Nanobody variants against a gammaproteobacterial DNA transformation protein

Target, a DNA transformation protein from Gammaproteobacteria: MSANQFANSLHDVFSTFGPIHLKRMFGGHGVFSQGKMFALVVSDQLYIKVDAGMKQALEERGYSPFTYVRQGKTIALSYMEAPEEIYDDPDDACDWARQAYAAALAGK

Starting nanobody: QLQLVESGGGLVQAGGSMRLSCAASGTISGYIMGWHRQAPGKQRELVAKISSRGTKYDDSVKGRFTISRDNTKNTVYLQMNSLKVEDTAVYYCAAFPRKPTGITYWGQGTQVTVSS

Structure prediction before any mutation:
């Protein structure tokens, strides 16, 4: 699946959550709802915005933060690999997206 | 409230095998089930998990450990083969919710000690 095909499939993944908008950025796509970025896609991997509690919960399940290299240093953003249930069930995707959106609004 | 009770731990020689069991007090079919371990002085780490999408293993145990579940018995298993001294740890069963606001349930742990 091409990078654009994966990103465009997110309209279906988040169909219960609501309309999303994709914007090219960071060598991939930002995923927006109502003007706020709550997720991002790089290299066919979806990452969702997280607060501290969500981050801990996902780390315990074996998921990793989004990282990139800047000036020889690895930087981790407050985005975590999307949990697998997002792809299986639009209701689960909606629940996670709502929490990611809330985390994005809080600036965390 | 889901309760998880591990059993089957103990002392085993390196190269040996051991099977851990995790009995749940209720239905586990809606959970992502996992085994974690914590060696002395280390952080608890995911060893294996099982969900509707299949199984996933830490690289250090691939090919040696197998996670399985029996939803009719509300039981999860960890078959551990070719055990090494570095596998020595307390092993915990976990039930992870599929919802971001759900509660993770942990067992109290079972000690596995691998002697050389």

The target site is mostly helical and acidic, comprising Glu60 through Tyr63, Glu84, Glu85, Asp88, Asp92, Asp95, Trp96 and Gln99. The binder meets it with framework His36, CDR2 residues Lys49, Ser51 and Arg53, and CDR3 from Phe96 to Thr101. Numbering is sequential along each chain and follows no antibody scheme.

All structures and outcomes here come from computational prediction rather than measurement. Each variant makes replacements in the parent, the best binder design so far.

What does changing proline 100 to leucine in CDR3 do?

Prediction: The variant is expected to be a much weaker binder. Proline rests against target Asp95, Trp96 and Gln99. Leucine trades Asp95 for target Met54, and binder Lys99 stops packing against Asp95. Proline's rigid ring may hold the loop in shape.

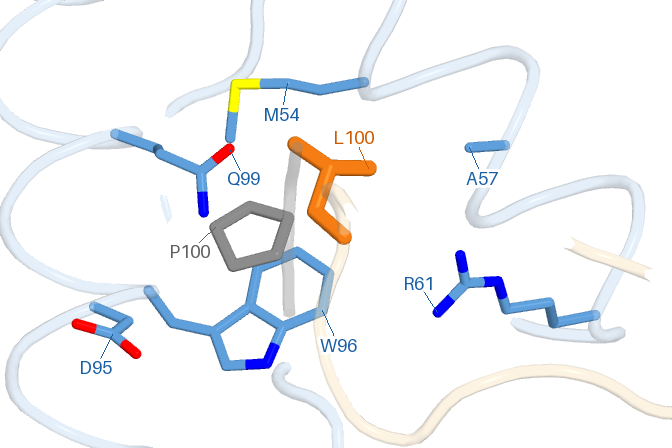
Proline 100 (gray) to leucine (orange), with target residues including Met54, Asp95, Trp96 and Gln99 in blue. Only one of the repeated predictions is pictured each time, with dashes for its possible hydrogen bonds; the text follows the consensus of the predictions, so the two can differ.

What about serine 51 to tyrosine in CDR2?

Prediction: This is far inferior by the score. Serine hydrogen-bonds to target Glu84, where a large ring may not fit, but the variant cannot be placed reliably on the target.

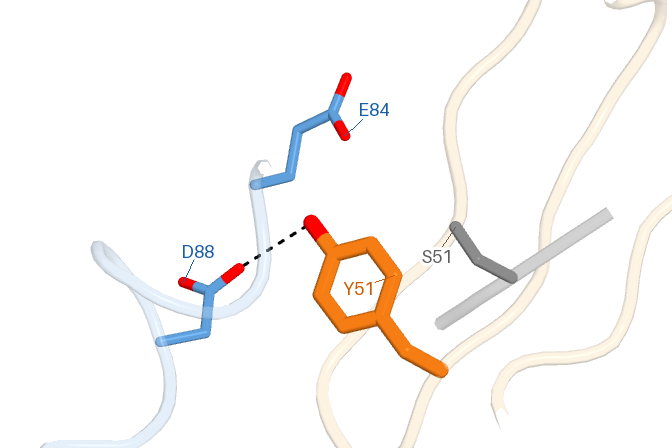
Serine 51 to tyrosine, with target Glu84 and Asp88.

How do serine 51 to glycine and proline 100 to serine fare together?

Prediction: They are predicted to destabilize the complex greatly. Glycine loses the hydrogen bond to target Glu84. Binder Ser100 hydrogen-bonds to target Asp95 and Gln99, but binder Lys99 loses its Asp95 salt bridge. Either replacement could be responsible.

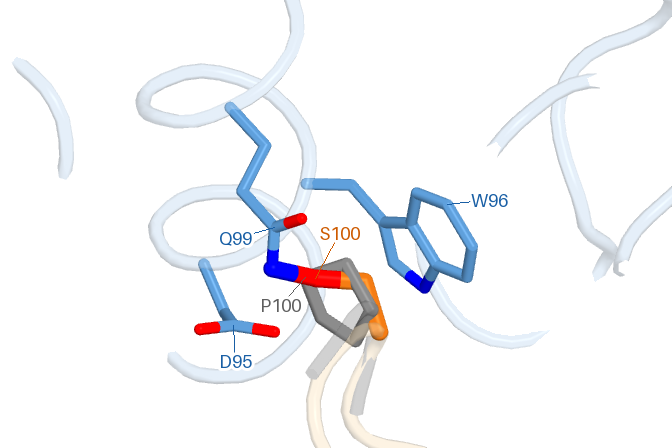
Proline 100 to serine, with target Asp95, Trp96 and Gln99.

What follows from lysine 49 to methionine with serine 51 to arginine?

Prediction: A weaker binder is expected. Hydrogen bonds to the target's Arg61 backbone and Glu84 give way to simple packing, which may suit these polar partners less well.

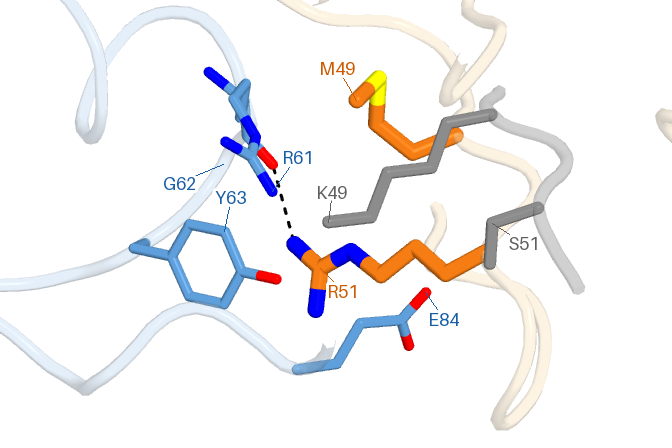
Lysine 49 to methionine and serine 51 to arginine, with target Arg61, Tyr63 and Glu84.

What about arginine 53 to asparagine with threonine 101 to leucine?

Prediction: The pair is predicted to boost binding, and this variant becomes the parent. Asparagine swaps a salt bridge with target Asp88 for a hydrogen bond, while leucine lies against target Gln99 as threonine did. Binder Arg98 gains a salt bridge to target Glu84. Neither replacement can be credited alone.

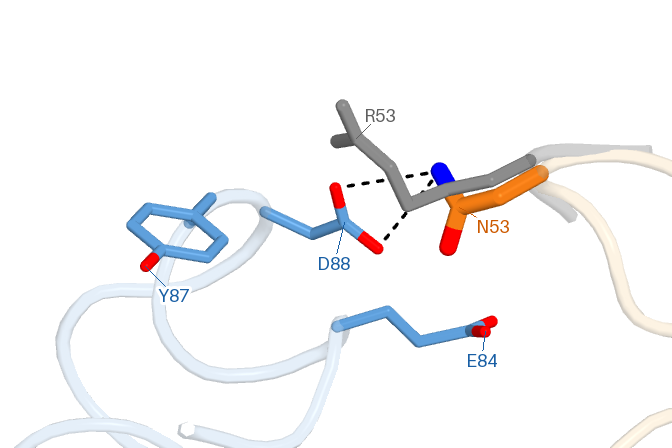
Arginine 53 to asparagine, with target Glu84, Tyr87 and Asp88.

How does this parent respond to serine 51 to arginine with asparagine 53 to aspartate?

Prediction: Binding is predicted to diminish sharply. The new arginine pairs with target Glu84, but binder Arg98 loses that partner. Aspartate gives up asparagine's contacts with target Glu84 and Asp88, plausibly through charge repulsion.

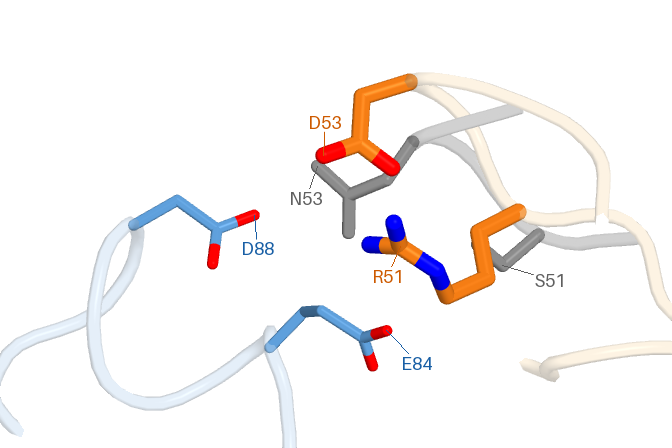
Serine 51 to arginine and asparagine 53 to aspartate, with target Glu84 and Asp88.

What does arginine 98 to tyrosine do in CDR3?

Prediction: The variant is far inferior by the score. Tyrosine keeps the packing against target Glu85 and the backbone hydrogen bond to target Trp96. Being neutral, it forfeits salt bridges to target Glu84, Asp88 and Asp92, the likely cost.

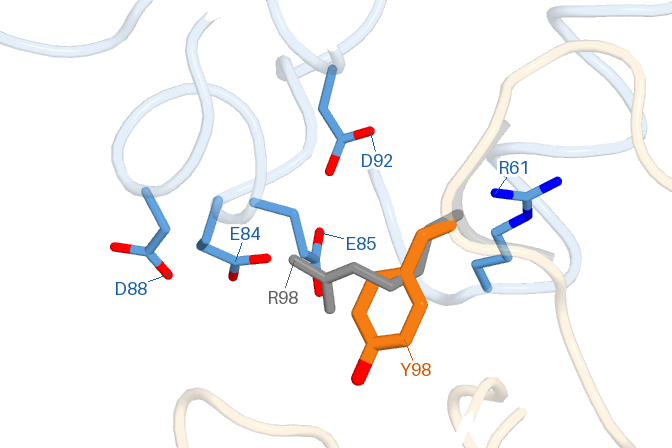
Arginine 98 to tyrosine, with target Glu84, Glu85, Asp88 and Asp92.

What about isoleucine 32 to tyrosine in CDR1 with threonine 104 to asparagine in CDR3?

Prediction: This is expected to be a much weaker binder. Both original residues merely graze the target. Tyrosine now reaches target Glu84 and Glu85, and asparagine hydrogen-bonds to target Ala57 and Glu60. Losses elsewhere may outweigh this: binder Lys49 releases the target's Arg61 backbone, and binder Arg98 its Glu84 salt bridge.

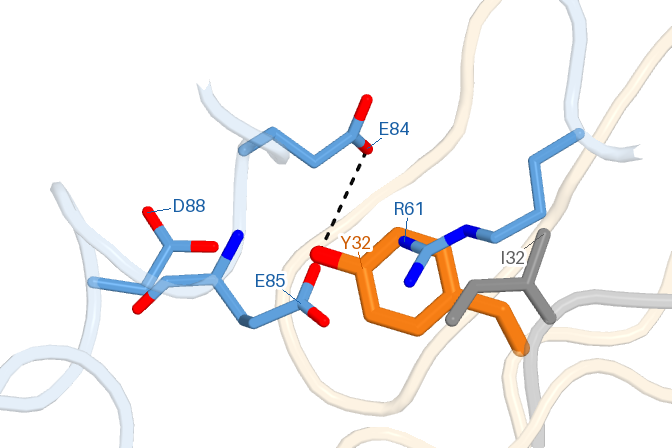
Isoleucine 32 to tyrosine, with target Arg61, Glu84 and Glu85.

How does serine 51 to methionine combine with arginine 98 to serine?

Prediction: The combination is predicted to destabilize the complex severely. No dependable arrangement emerges, so crowding near target Glu84 and the loss of arginine's salt bridges are only possible causes.

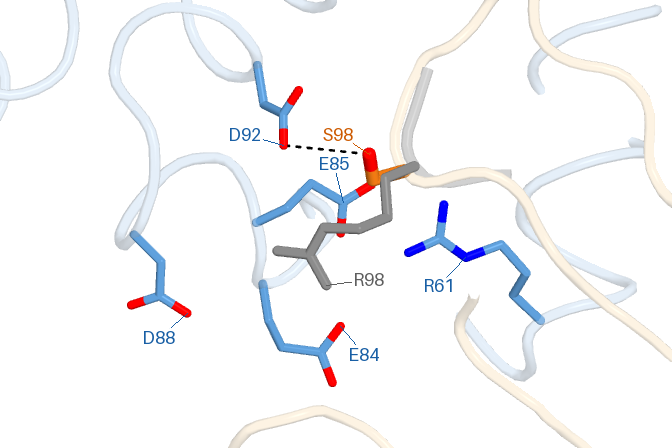
Arginine 98 to serine, with target Glu84, Glu85, Asp88 and Asp92.

What comes of phenylalanine 96 to aspartate with proline 100 to isoleucine?

Prediction: By the score, this is far inferior. Phenylalanine lies against target Glu60 and Arg61, and an acid there might be repelled by Glu60. The variant's placement is too uncertain to tell.

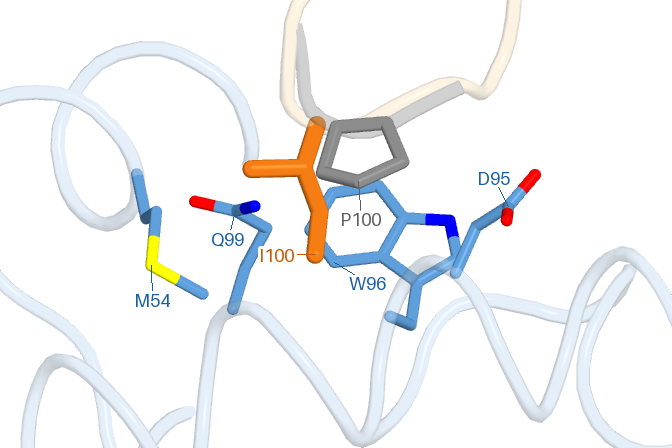
Proline 100 to isoleucine, overlaid on the parent's pose, with target Asp95, Trp96 and Gln99.

What does proline 100 to serine do alone?

Prediction: It is predicted to diminish binding. Serine adds hydrogen bonds to target Asp95, yet binder Lys99 loses its salt bridge there, and binder Ser51 and Arg98 lose their bonds to target Glu84. As with leucine, the loop may miss proline's stiffness.

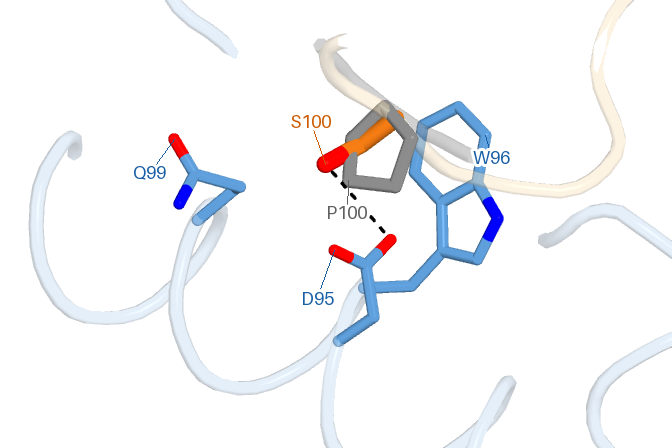
Proline 100 to serine, with target Asp95, Trp96 and Gln99.

What about serine 51 to glycine with asparagine 53 to tyrosine?

Prediction: The variant is inferior by the score. Tyrosine spreads over target Glu84, Glu85 and Asp88 but lacks asparagine's hydrogen bond to Asp88. Glycine makes no lasting contact in place of serine's bond to Glu84.

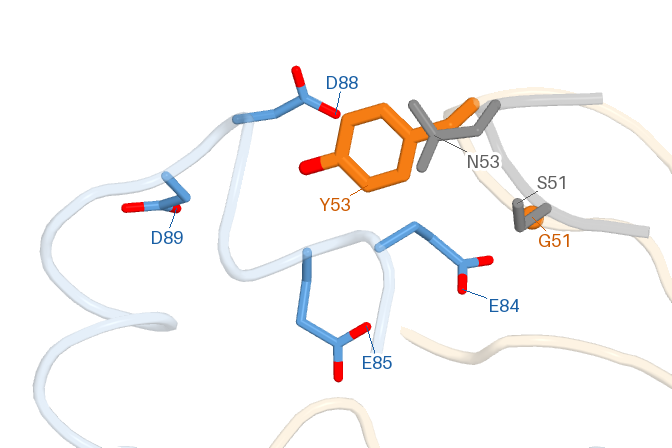
Serine 51 to glycine and asparagine 53 to tyrosine, with target Glu84, Glu85 and Asp88.

And serine 52 to glutamine with asparagine 53 to tyrosine, both in CDR2?

Prediction: These are predicted to stabilize the complex, and both pass into the new parent. Glutamine hydrogen-bonds to target Asp88, where serine had no stable contact. Tyrosine covers target Glu84, Glu85 and Asp88, and here also hydrogen-bonds to Asp88. Together they may offset the bonds that binder Ser51 and Arg98 lose to Glu84.

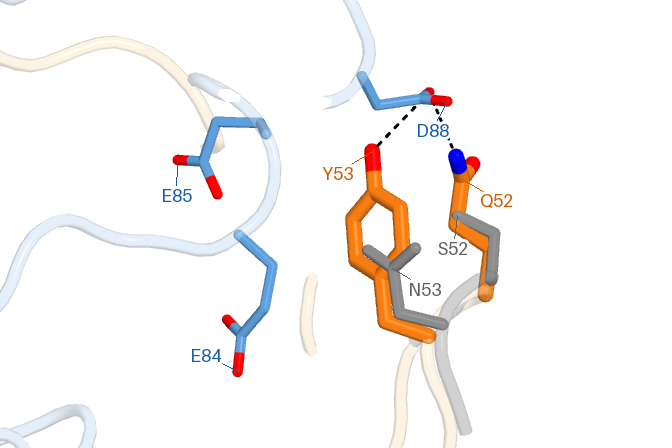
Serine 52 to glutamine and asparagine 53 to tyrosine, with target Glu84, Glu85 and Asp88.

How does this parent respond to arginine 98 to glycine?

Prediction: A far weaker binder is expected. The packing against target Glu85, salt bridge to Asp92 and backbone bond to Trp96 all fade to glancing contact. Glycine may also loosen the loop.

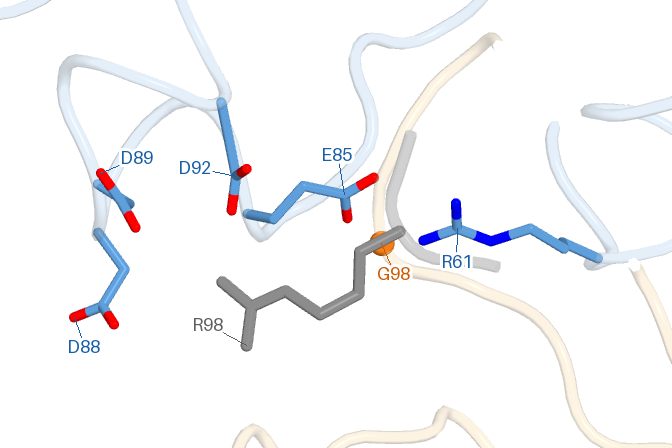
Arginine 98 to glycine, with target Glu85, Asp88 and Asp92.

What follows from phenylalanine 96 to tyrosine with proline 100 to serine?

Prediction: Binding is predicted to diminish greatly. Serine at 100 was already unfavorable alone, but without a reliable structure the contacts cannot show what tyrosine's hydroxyl contributes.

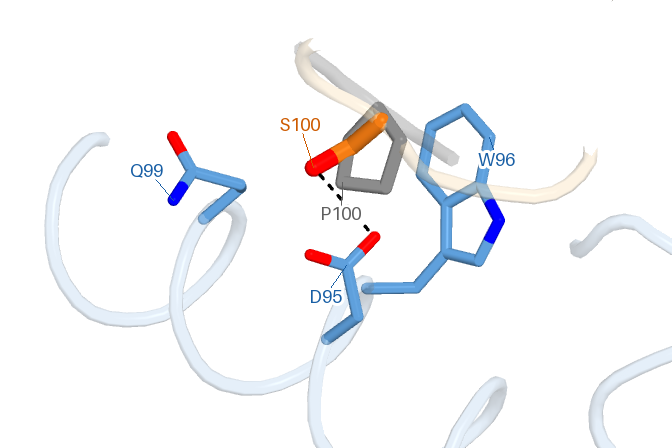
Proline 100 to serine, with target Asp95, Trp96 and Gln99.

What does leucine 101 to phenylalanine do?

Prediction: It is predicted to destabilize the complex. Leucine sits against target Gln99, whereas the ring settles against target Asp95, perhaps a poorer partner for a large nonpolar group.

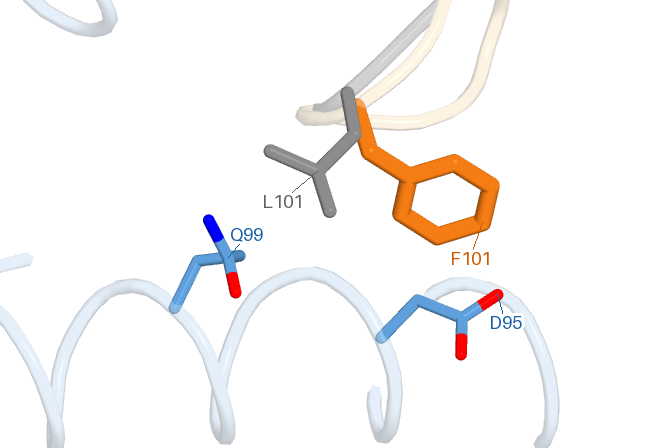
Leucine 101 to phenylalanine, with target Asp95 and Gln99.

What about lysine 49 to isoleucine with phenylalanine 96 to asparagine?

Prediction: This variant is inferior by the score. Isoleucine touches target Arg61 but cannot make lysine's hydrogen bonds to that residue's backbone and target Tyr63. Asparagine hydrogen-bonds to target Glu60, yet binder His36 and Pro97 lose their bonds to Glu60 and Arg61, respectively.

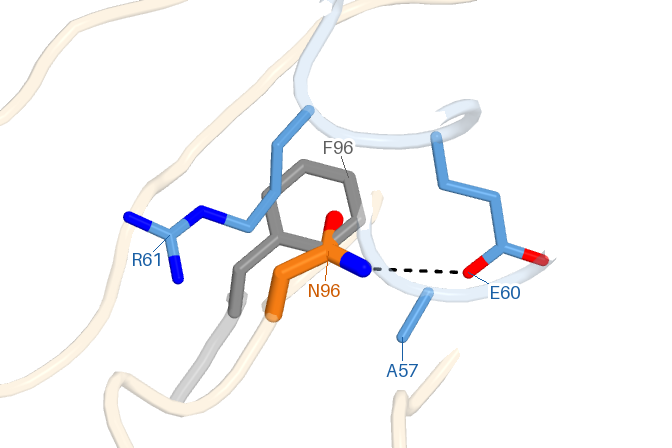
Phenylalanine 96 to asparagine, with target Ala57, Glu60 and Arg61.

What does arginine 98 to tyrosine do in the current parent?

Prediction: The variant is expected to be a stronger binder, and the replacement is kept. Tyrosine preserves the contacts with target Glu85 and Trp96, giving up the Asp92 salt bridge. With binder Gln52 and Tyr53 present, arginine no longer pairs with target Glu84 or Asp88, so removing it probably costs less than before. The contacts do not explain the gain itself.

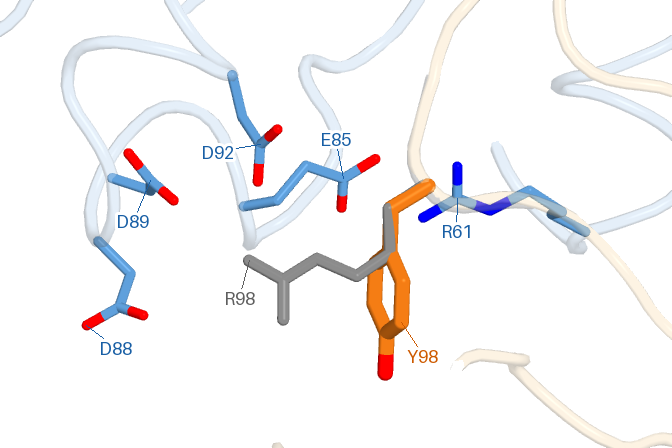
Arginine 98 to tyrosine, with target Glu85, Asp88 and Asp92.

The best design overall carries Gln52, Tyr53, Tyr98 and Leu101. It is far superior to the start by the score, with a confidently predicted interface.

Final nanobody: QLQLVESGGGLVQAGGSMRLSCAASGTISGYIMGWHRQAPGKQRELVAKISQYGTKYDDSVKGRFTISRDNTKNTVYLQMNSLKVEDTAVYYCAAFPYKPLGITYWGQGTQVTVSS

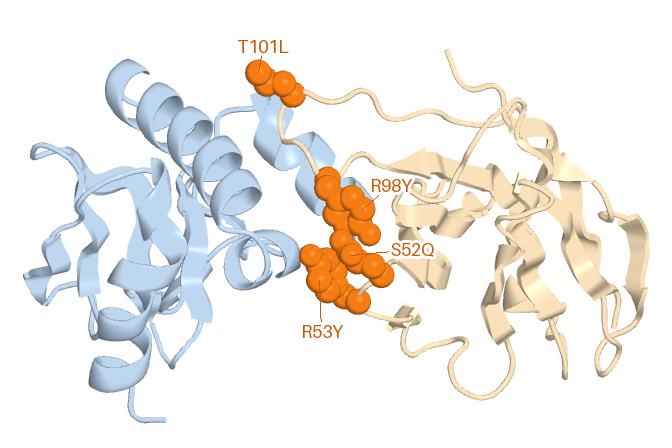
The final complex, with the target pale blue, the binder pale orange and side chains that differ from the start as orange spheres.

What does this target want from a binder?

The predictions favor neutral, hydrogen-bonding and aromatic side chains over target Glu84, Glu85 and Asp88: binder Gln52 with Tyr53 and, once those are present, Tyr98. Positive charge remains at binder Lys99, facing target Asp92 and Asp95. Around target Glu60 to Tyr63, the favored design keeps hydrogen bonds from binder His36, Lys49 and the Pro97 backbone, along with the Phe96 ring. Against target Gln99, it uses rigid Pro100 and aliphatic Leu101.

The predictions disfavor replacing binder Pro100, or putting glycine at 98 or phenylalanine at 101. Variants that replace Ser51, or put aspartate at 53 or 96, also fare poorly, though most carry another replacement. Charge complementarity alone is an unreliable guide on this acidic surface, and a replacement's predicted value can reverse as its neighbors change.